Substitutions in a minibinder against an HNH homing endonuclease

The target is an HNH homing endonuclease, or possibly one domain of it: MQMTYKGELTPYFITEDGEVYNKQGRGMKYHVRGSGYNYIMLSIKGKKKFVRLCRLVAENFIPNPLGLPVVNHINAKRTDDRACNLEWVSYSYNNQDRYTRHPNPNKKKVMLFIEGKEVVLDSITEAAQMAKVSLTKMSEVVNGKSNSQNFSATFL

The starting minibinder is: MDIREILEKLSPRQLKFIYFVLKDLLREFNGNGNYNPAQEEERKLFNKKRWKQLRKAVKSIIRKLRRAGLSKKQVLKLLNELRTIVGKIIEERR

Folding the sequences together gives this model.
């Protein structure tokens, strides 16, 4: 498939398996940076662009119906850039980071989406503090009784 | 009638429901058990019983396909294609 970059067609071609080819059909060389992601060097309108491969694959093959900002590797292998291994997610804790399986059973965790970020908090109180709203307002939002333009929140 | 025509007759909420179930199944079939808070938030928007029912129904179909000779790679490709179709319909109706 002819590849797009930032909504514009390029002379490159891309596959759902994360393979990128130039116009002559030659495979592009990728580089693994210190972050662990694959990057490739593209020449677009005479300018060199060093681009993360997972983002290219996701933007070309994975619909983003919720407008989410981050590409996540489902199996946590940052070099596995197949479209079936990628998903759009909110800014969130690292998908491999510690999510403990034992919350306090009398205390419900809250997922807060604010300023383009997802944050898991241990209580409504902490969520209210971070969003700078009253506990009452946060409780109303989490329970679906009220909305906010500045954040969304739900119990986990 | 093809699958896209059927999906296009569904409501926006039904399409979102199917989309998120497909995301969940892609995670399961890639063998990664890592928790994703965003996916938990999205799952909780839907009835838990209906969620389990749809997951079970899709997994039953997948098991039948595997017994008929489809590889794990082919199943992942099918799940990804379905996620793409549903996601595009949602985007086009926005």
């Amino acid at each position: 498939m002819q590849m797009t970059y930032k909504g514009e067609l390029t002379p490159y071609f891309i596959t759902e398996d994360g393979e990128v080819y130039n116009k002559q059909g030659r495979g592009m060389k990728y580089h693994v940076r210190g972050s662990g992601y694959n990057y490739i060097m593209l020449s677009i309108k005479g300018k060199k662009k060093f681009v993360r491969l997972c983002r290219l694959v996701a933007e070309n093959f994975i619909p983003n119906p919720l407008g989410l900002p981050v590409v996540n590797h489902i199996n946590a292998k940052r070099t596995d850039d197949r479209a079936c291994n990628l998903e759009w997610v909110s800014y969130s804790y690292n998908n491999q980071d510690r999510y403990t399986r034992h919350p306090n059973p009398n205390k419900k965790k809250v997922m807060l989406f604010i300023e383009g970020k997802e944050v898991v908090l241990d209580s409504i109180t902490e969520a209210a503090q971070m969003a700078k709203v009253s506990l009452t307002k946060m409780s109303e939002v989490v329970n679906g009784k009220s909305n906010s333009q500045n954040f969304s929140a739900t119990f986990l | 009638m093809d699958i896209r025509e059927i999906l296009e007759k569904l409501s926006p909420r039904q399409l979102k429901f199917i989309y998120f179930v497909l995301k969940d199944l892609l995670r399961e079939f890639n063998g990664n058990g890592n928790y994703n808070p965003a996916q938990e938030e999205e799952r909780k928007l839907f009835n838990k019983k209906r969620w389990k029912q749809l997951r079970k129904a899709v997994k039953s179909i997948i098991r039948k396909l595997r017994r008929a000779g489809l590889s794990k790679k082919q199943v992942l490709k099918l799940l990804n294609e379905l996620r793409t179709i549903v996601g595009k319909i949602i985007e086009e109706r926005r």

All structures and outcomes here are computed rather than measured, with each effect judged by comparing predicted interfaces.

Round 1. Problem: What does R27L, in the binder's second helix, do to the starting design? Solution: The modelled interface deteriorates. R27 lies against target I74 and forms a salt bridge with target E87, whereas the leucine variant has no reliable placement on the target. Leucine could supply hydrophobic contact but cannot pair with a carboxylate, so the missing polar tip is a likely cause.

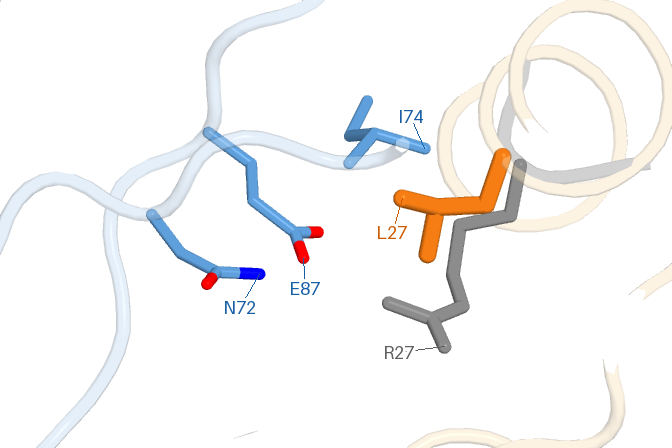
R27L overlaid on the earlier pose near target N72, I74 and E87, with the old side chain gray, the new one orange and target residues blue. Dashes in these pictures mark polar contacts in a single prediction; the text follows the consensus of the predictions, so the two can differ.

Round 2. Problem: How does the starting design respond to R83Q, in helix 5? Solution: Predicted affinity falls, and the binder's position becomes uncertain. R83 rests on target I62 and hydrogen bonds to the backbone of target A83 and L86. Glutamine is shorter and has fewer hydrogen bond donors, so it probably cannot serve both backbone sites.

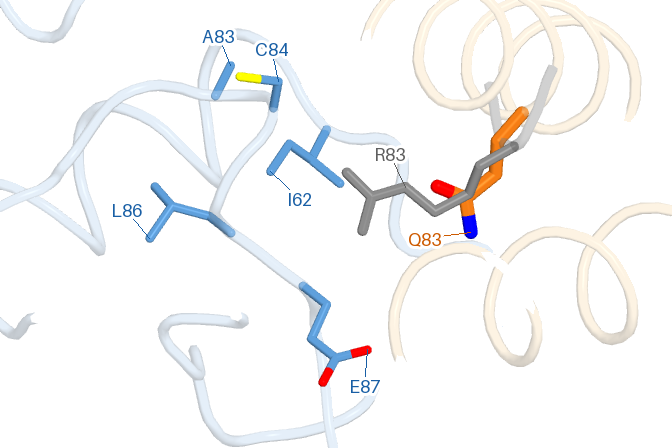
R83Q beside target I62, A83, C84, L86 and E87.

Round 3. Problem: What comes of Q39A, in helix 3? Solution: The calculation favors it, and it becomes the best design so far. Neither glutamine nor alanine makes a lasting contact with the target, so the contacts do not explain the gain. Alanine's preference for helices may steady this part of the binder.

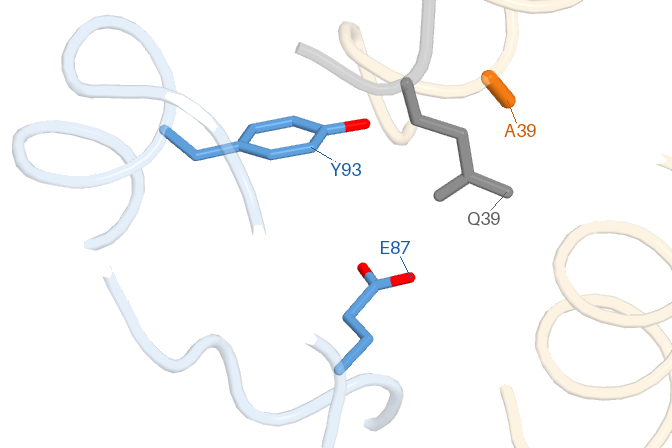
Q39A with target E87 and Y93.

Round 4. Problem: Now that A39 is in place, how do Y19I, N32H and P37F fare together? Solution: The modelled interface deteriorates sharply. Beforehand, binder Y19 sits on target P65, N32 hydrogen bonds to the backbone of target N75, and P37 leans on target Y93. The variant has no dependable pose. It loses an aromatic ring beside a proline, changes a hydrogen bonding group and swaps a compact residue for a bulky one, and any of these could be responsible.

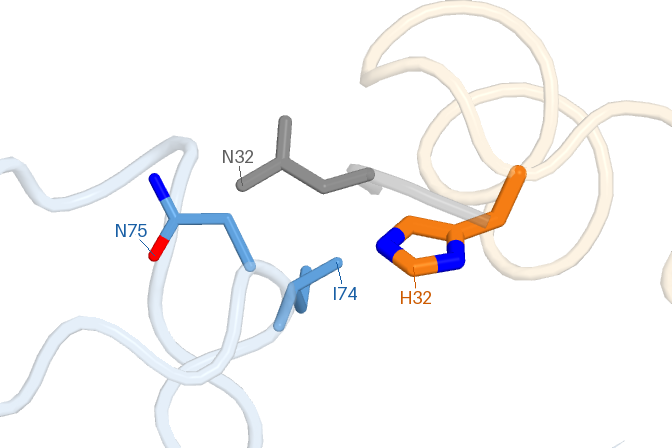
N32H overlaid on the earlier pose near target I74 and N75.

Round 5. Problem: What happens when Y19K, L26R and N36E go into the best design so far? Solution: Predicted affinity drops steeply, and no convincing complex emerges. Binder Y19 had covered target P65, L26 had grazed target I74 and C84, and N36 had hydrogen bonded to target E87 and Y93. Two positive charges now occupy positions that faced largely nonpolar surface, and a negative one replaces a partner of E87. All three are plausible liabilities, but this round cannot separate them.

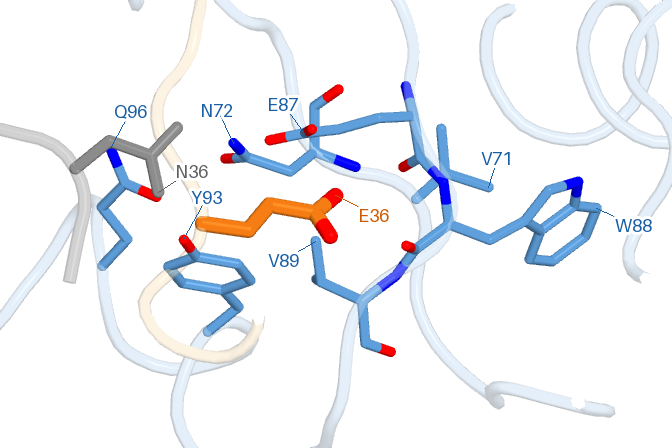
N36E overlaid on the earlier pose, with target residues including E87, W88, Y93 and Q96.

Round 6. Problem: What is the effect of L26A alone, in helix 2? Solution: It is strongly disfavored by the calculation. L26 makes only light contact with target I74 and C84, yet with alanine the binder cannot be placed with confidence. Such slight contacts hardly account for the loss. The leucine's hydrophobic bulk may also support the binder's own fold, or brace neighbors such as R27.

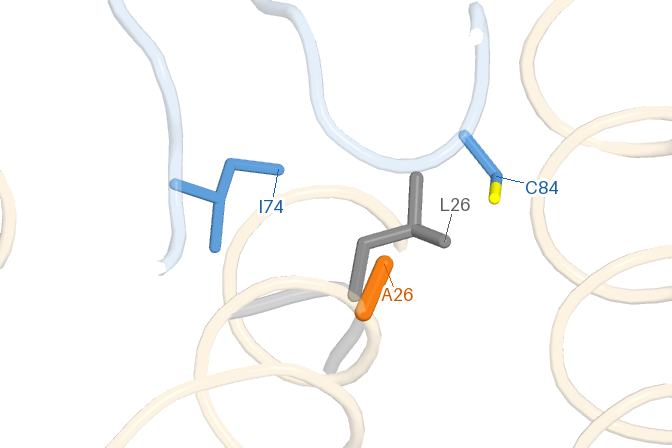
L26A overlaid on the earlier pose near target I74 and C84.

Round 7. Problem: How does N34Q, in the loop after helix 2, compare with the best design so far? Solution: The modelled interface is essentially unchanged, and the substitution is not carried forward. Both amides just brush target N75 and A76, so there seems to be room for the extra methylene but little for it to do. Elsewhere, binder R94 picks up packing against target P65, with no net benefit.

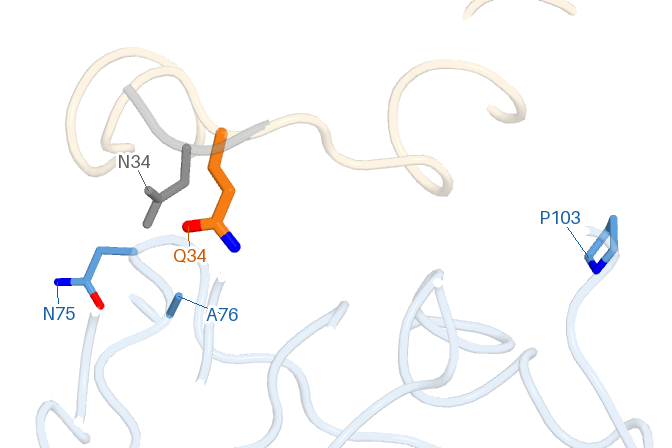
N34Q with target N75, A76 and P103.

Round 8. Problem: What does the combination of G33V, N36M and G87M do? Solution: Predicted affinity falls a long way, and the pose is no longer well defined. Binder G33 had no persistent target contact, N36 hydrogen bonded to target E87 and Y93, and G87 skimmed target P63 and P65. Methionine cannot reproduce the asparagine's hydrogen bonds. Replacing the glycines might also strain the loop or crowd the prolines, so the cause remains open.

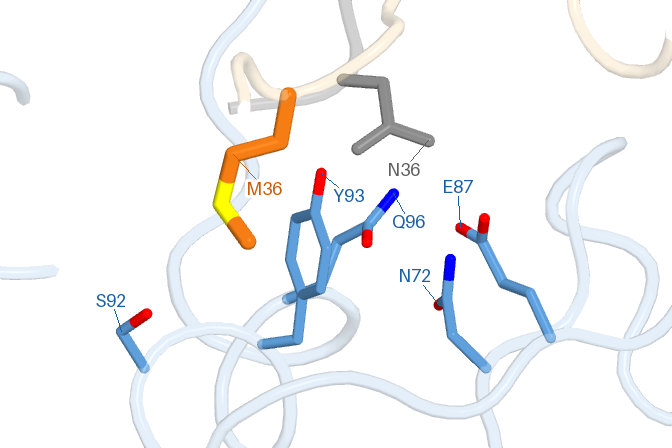
N36M overlaid on the earlier pose near target N72, E87, S92, Y93 and Q96.

Round 9. Problem: Where do Y19F, F20T and L76A leave the design? Solution: The calculation heavily disfavors the set, and finds no trustworthy arrangement of the two chains. Binder Y19 and F20 had lain against target P65 and L66, while L76 lightly touched target C84. Y19F keeps its ring, but the other two substitutions remove much nonpolar surface. That could weaken the interface or the fold, though no substitution is isolated here.

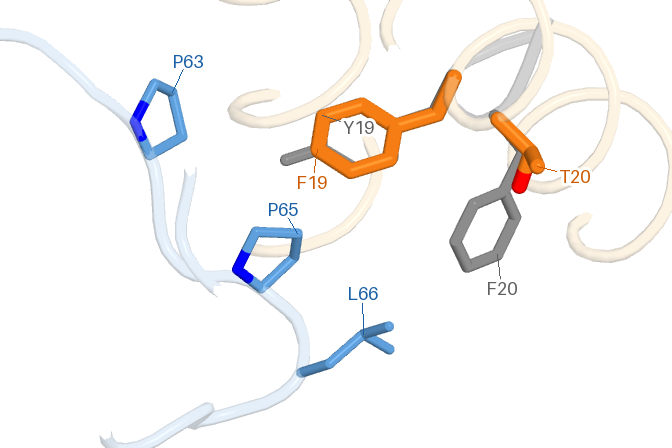
Y19F and F20T beside target P63, P65 and L66.

Round 10. Problem: What follows from making L26G, E91T and R94M at once? Solution: The modelled interface deteriorates severely, leaving the binder without a settled position. Binder E91 had rested on target P63 and P65 and hydrogen bonded to the backbone of target N64, while R94 bonded to the P65 backbone. L26G removes even more side chain than L26A did, so it might be enough to cause the loss. We learn little about the other two.

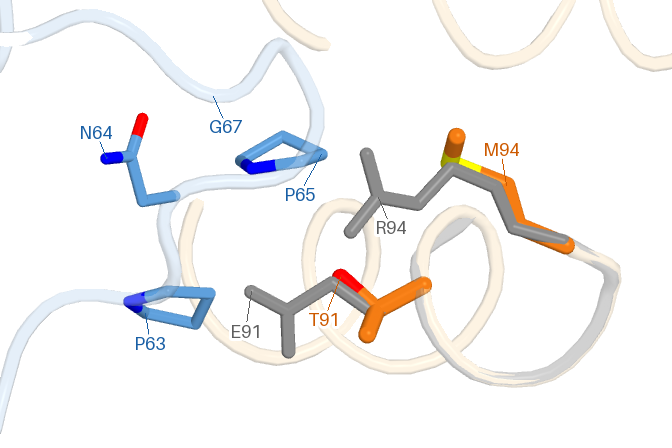
R94M and E91T overlaid on the earlier pose near target P63, N64, P65 and G67.

Round 11. Problem: How does A38E, in helix 3, affect the best design so far? Solution: Predicted affinity declines. The glutamate keeps alanine's contact with target Y93, reaches target V89 and hydrogen bonds to target S90. However, the binder shifts, so that its N30 leaves target N85 and its N32 loses the bond to the backbone of target N75. The larger side chain appears to gain local contacts at the expense of the overall fit.

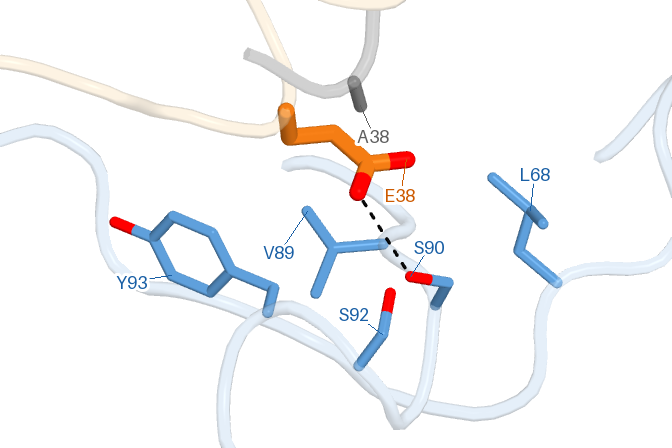
A38E with target L68, V89, S90, S92 and Y93.

Round 12. Problem: What does E91I, near the end of helix 5, bring? Solution: The modelled interface improves, making this the best design so far. Isoleucine retains the packing on target P63 and P65 but gives up the hydrogen bond to the backbone of target N64. Elsewhere, binder P37 gains contact with target Y91. Two proline rings probably suit a hydrocarbon side chain better than a charged one, which is costly to shield from water. The smaller, polar threonine of round 10 was never tested alone.

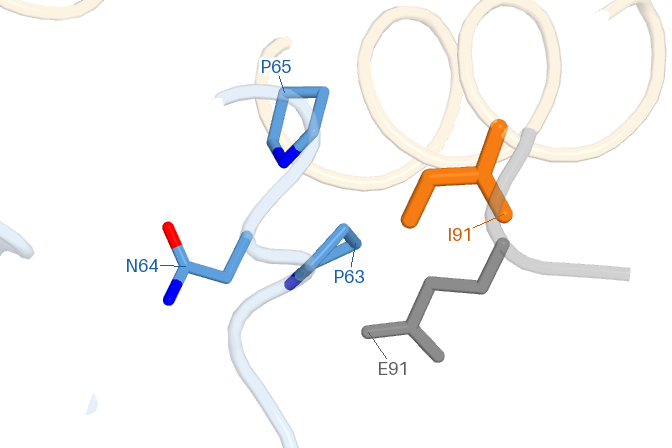
E91I beside target P63, N64 and P65.

Round 13. Problem: With A39 and I91 in place, what do Y35K, N47S and V86A do? Solution: Predicted affinity rises, and all three are carried forward. Binder Y35 had a backbone hydrogen bond to target Y93, whereas K35 only grazes target T100. Positions 47 and 86 have no regular target contact before or after. The pose shifts: binder R27 now packs against and hydrogen bonds to target Y93, and N32 meets target R101. Meanwhile binder K16 leaves target L66, and K23 lets go of target E87 and W88. The benefit may come from this reseating, but no single substitution can take the credit.

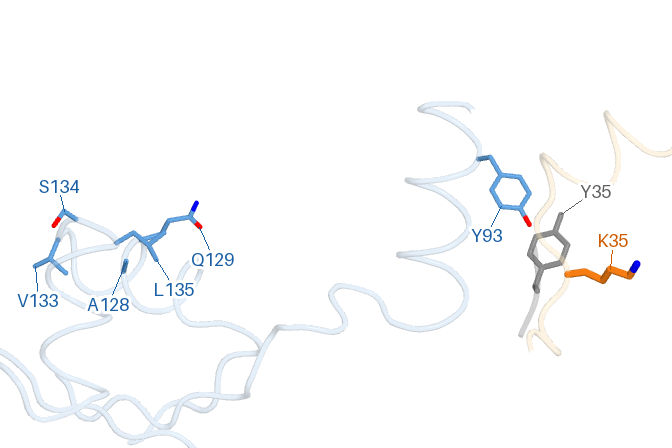
Y35K with target residues including Y93, A128, Q129 and L135.

Round 14. Problem: How does this updated design take E42W, in helix 3? Solution: The calculation disfavors it. E42 is in slight contact with target Y93, and the tryptophan finds no steady partner. Binder K23 regains target E87 and W88, but N32 loses target R101. The large ring seems to add no useful packing, and the cost may be indirect.

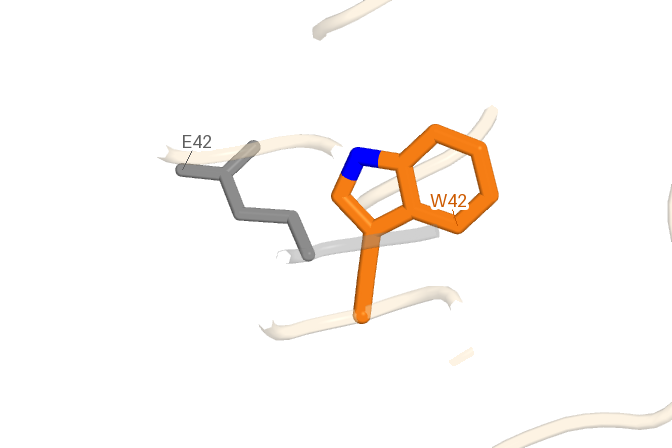
E42W, with the old binder overlaid on the new pose and no target residue close enough to draw.

Round 15. Problem: What is the result of R27Y, A39K and R94Q together? Solution: The modelled interface deteriorates. Binder Y27 still lies against target I74 and E87 and hydrogen bonds to target N72 and E87, but arginine's salt bridge and its contacts with target Y93 are gone. K39 loses alanine's light touch on Y93, while Q94 preserves the bond to the backbone of target P65. In the shifted pose, binder K23 pairs with E87 and other hydrogen bonds form, but N30 loses target I74 and C84, and N32 loses target R101. This fits a preference for arginine at 27 without isolating it.

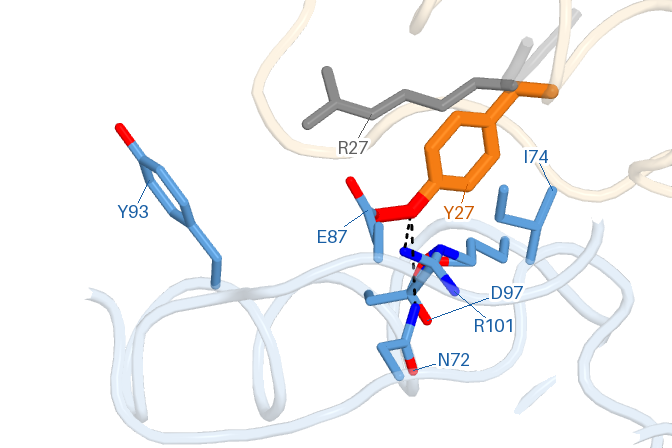
R27Y with target N72, I74, E87, Y93, D97 and R101.

Round 16. Problem: What happens with N34Q, A38S and T84I on the best design so far? Solution: Predicted affinity plunges, and the model cannot settle on a pose. Binder N34 had packed against target R101, A38 against target Y93 and T84 against target P63. N34Q was neutral in round 7, but its surroundings have since changed, so it remains a suspect alongside the added hydroxyl at 38 and the extra bulk at 84.

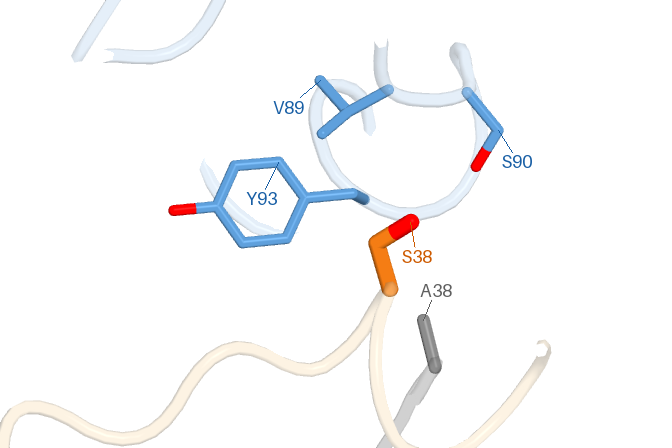
A38S with target V89, S90 and Y93.

Round 17. Problem: What does K16W, in helix 2, do to the best design so far? Solution: The calculation disfavors it by a wide margin, and the binder's placement becomes unreliable. K16 has no consistent target contact in this design, so lost contacts offer no explanation. It did touch target L66 in an earlier pose, and a bulky ring there might disturb the packing of nearby binder Y19 and F20.

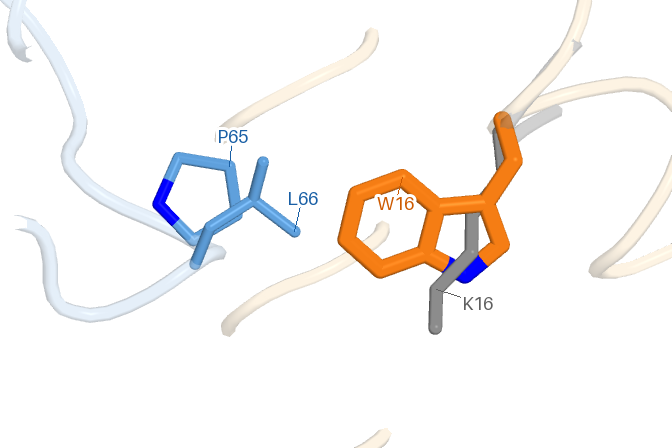
K16W overlaid on the earlier pose near target P65 and L66.

The best design overall comes from round 13 and carries Y35K, Q39A, N47S, V86A and E91I. Its interface is confidently predicted, and the calculation favors it greatly over the start.

Its sequence is: MDIREILEKLSPRQLKFIYFVLKDLLREFNGNGNKNPAAEEERKLFSKKRWKQLRKAVKSIIRKLRRAGLSKKQVLKLLNELRTIAGKIIIERR

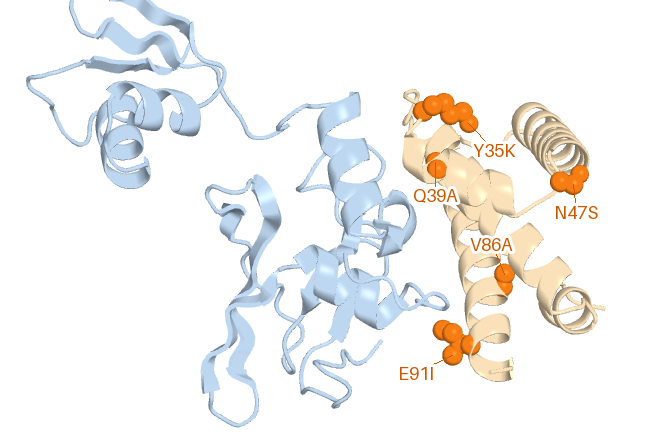
The whole final complex, with the target pale blue, the binder pale orange and side chains that differ from the start as orange spheres.

So what does this target want from a binder? On its P63 to L66 loop, the predictions favor nonpolar cover. Binder Y19, I90 and I91 meet target P65, F20 meets target L66, and T84, K88 and I91 meet target P63. The clearest evidence is at position 91, where isoleucine is preferred to glutamate even at the price of a hydrogen bond.

Two arginines appear to anchor the binder. R27 pairs with target E87 while contacting target I74 and Y93, and R83 bonds to the backbone of target A83 and L86. Binder L26, beside target I74, seems to need its hydrophobic bulk. Around target Y93, the predictions favor a small residue at binder position 38 and alanine over glutamine at 39. Binder N30, N32, N34 and N36 extend the interface across target I74, C84, Y93, Q96, D97 and R101, and binder K77 pairs with target D17, though the need for these side chains is less well tested.

The predictions argue against replacing either anchoring arginine, shrinking L26, putting glutamate at 38, or adding tryptophan at 16 or 42. They also favor judging a substitution by the whole modelled interface, since new local contacts can come with losses elsewhere.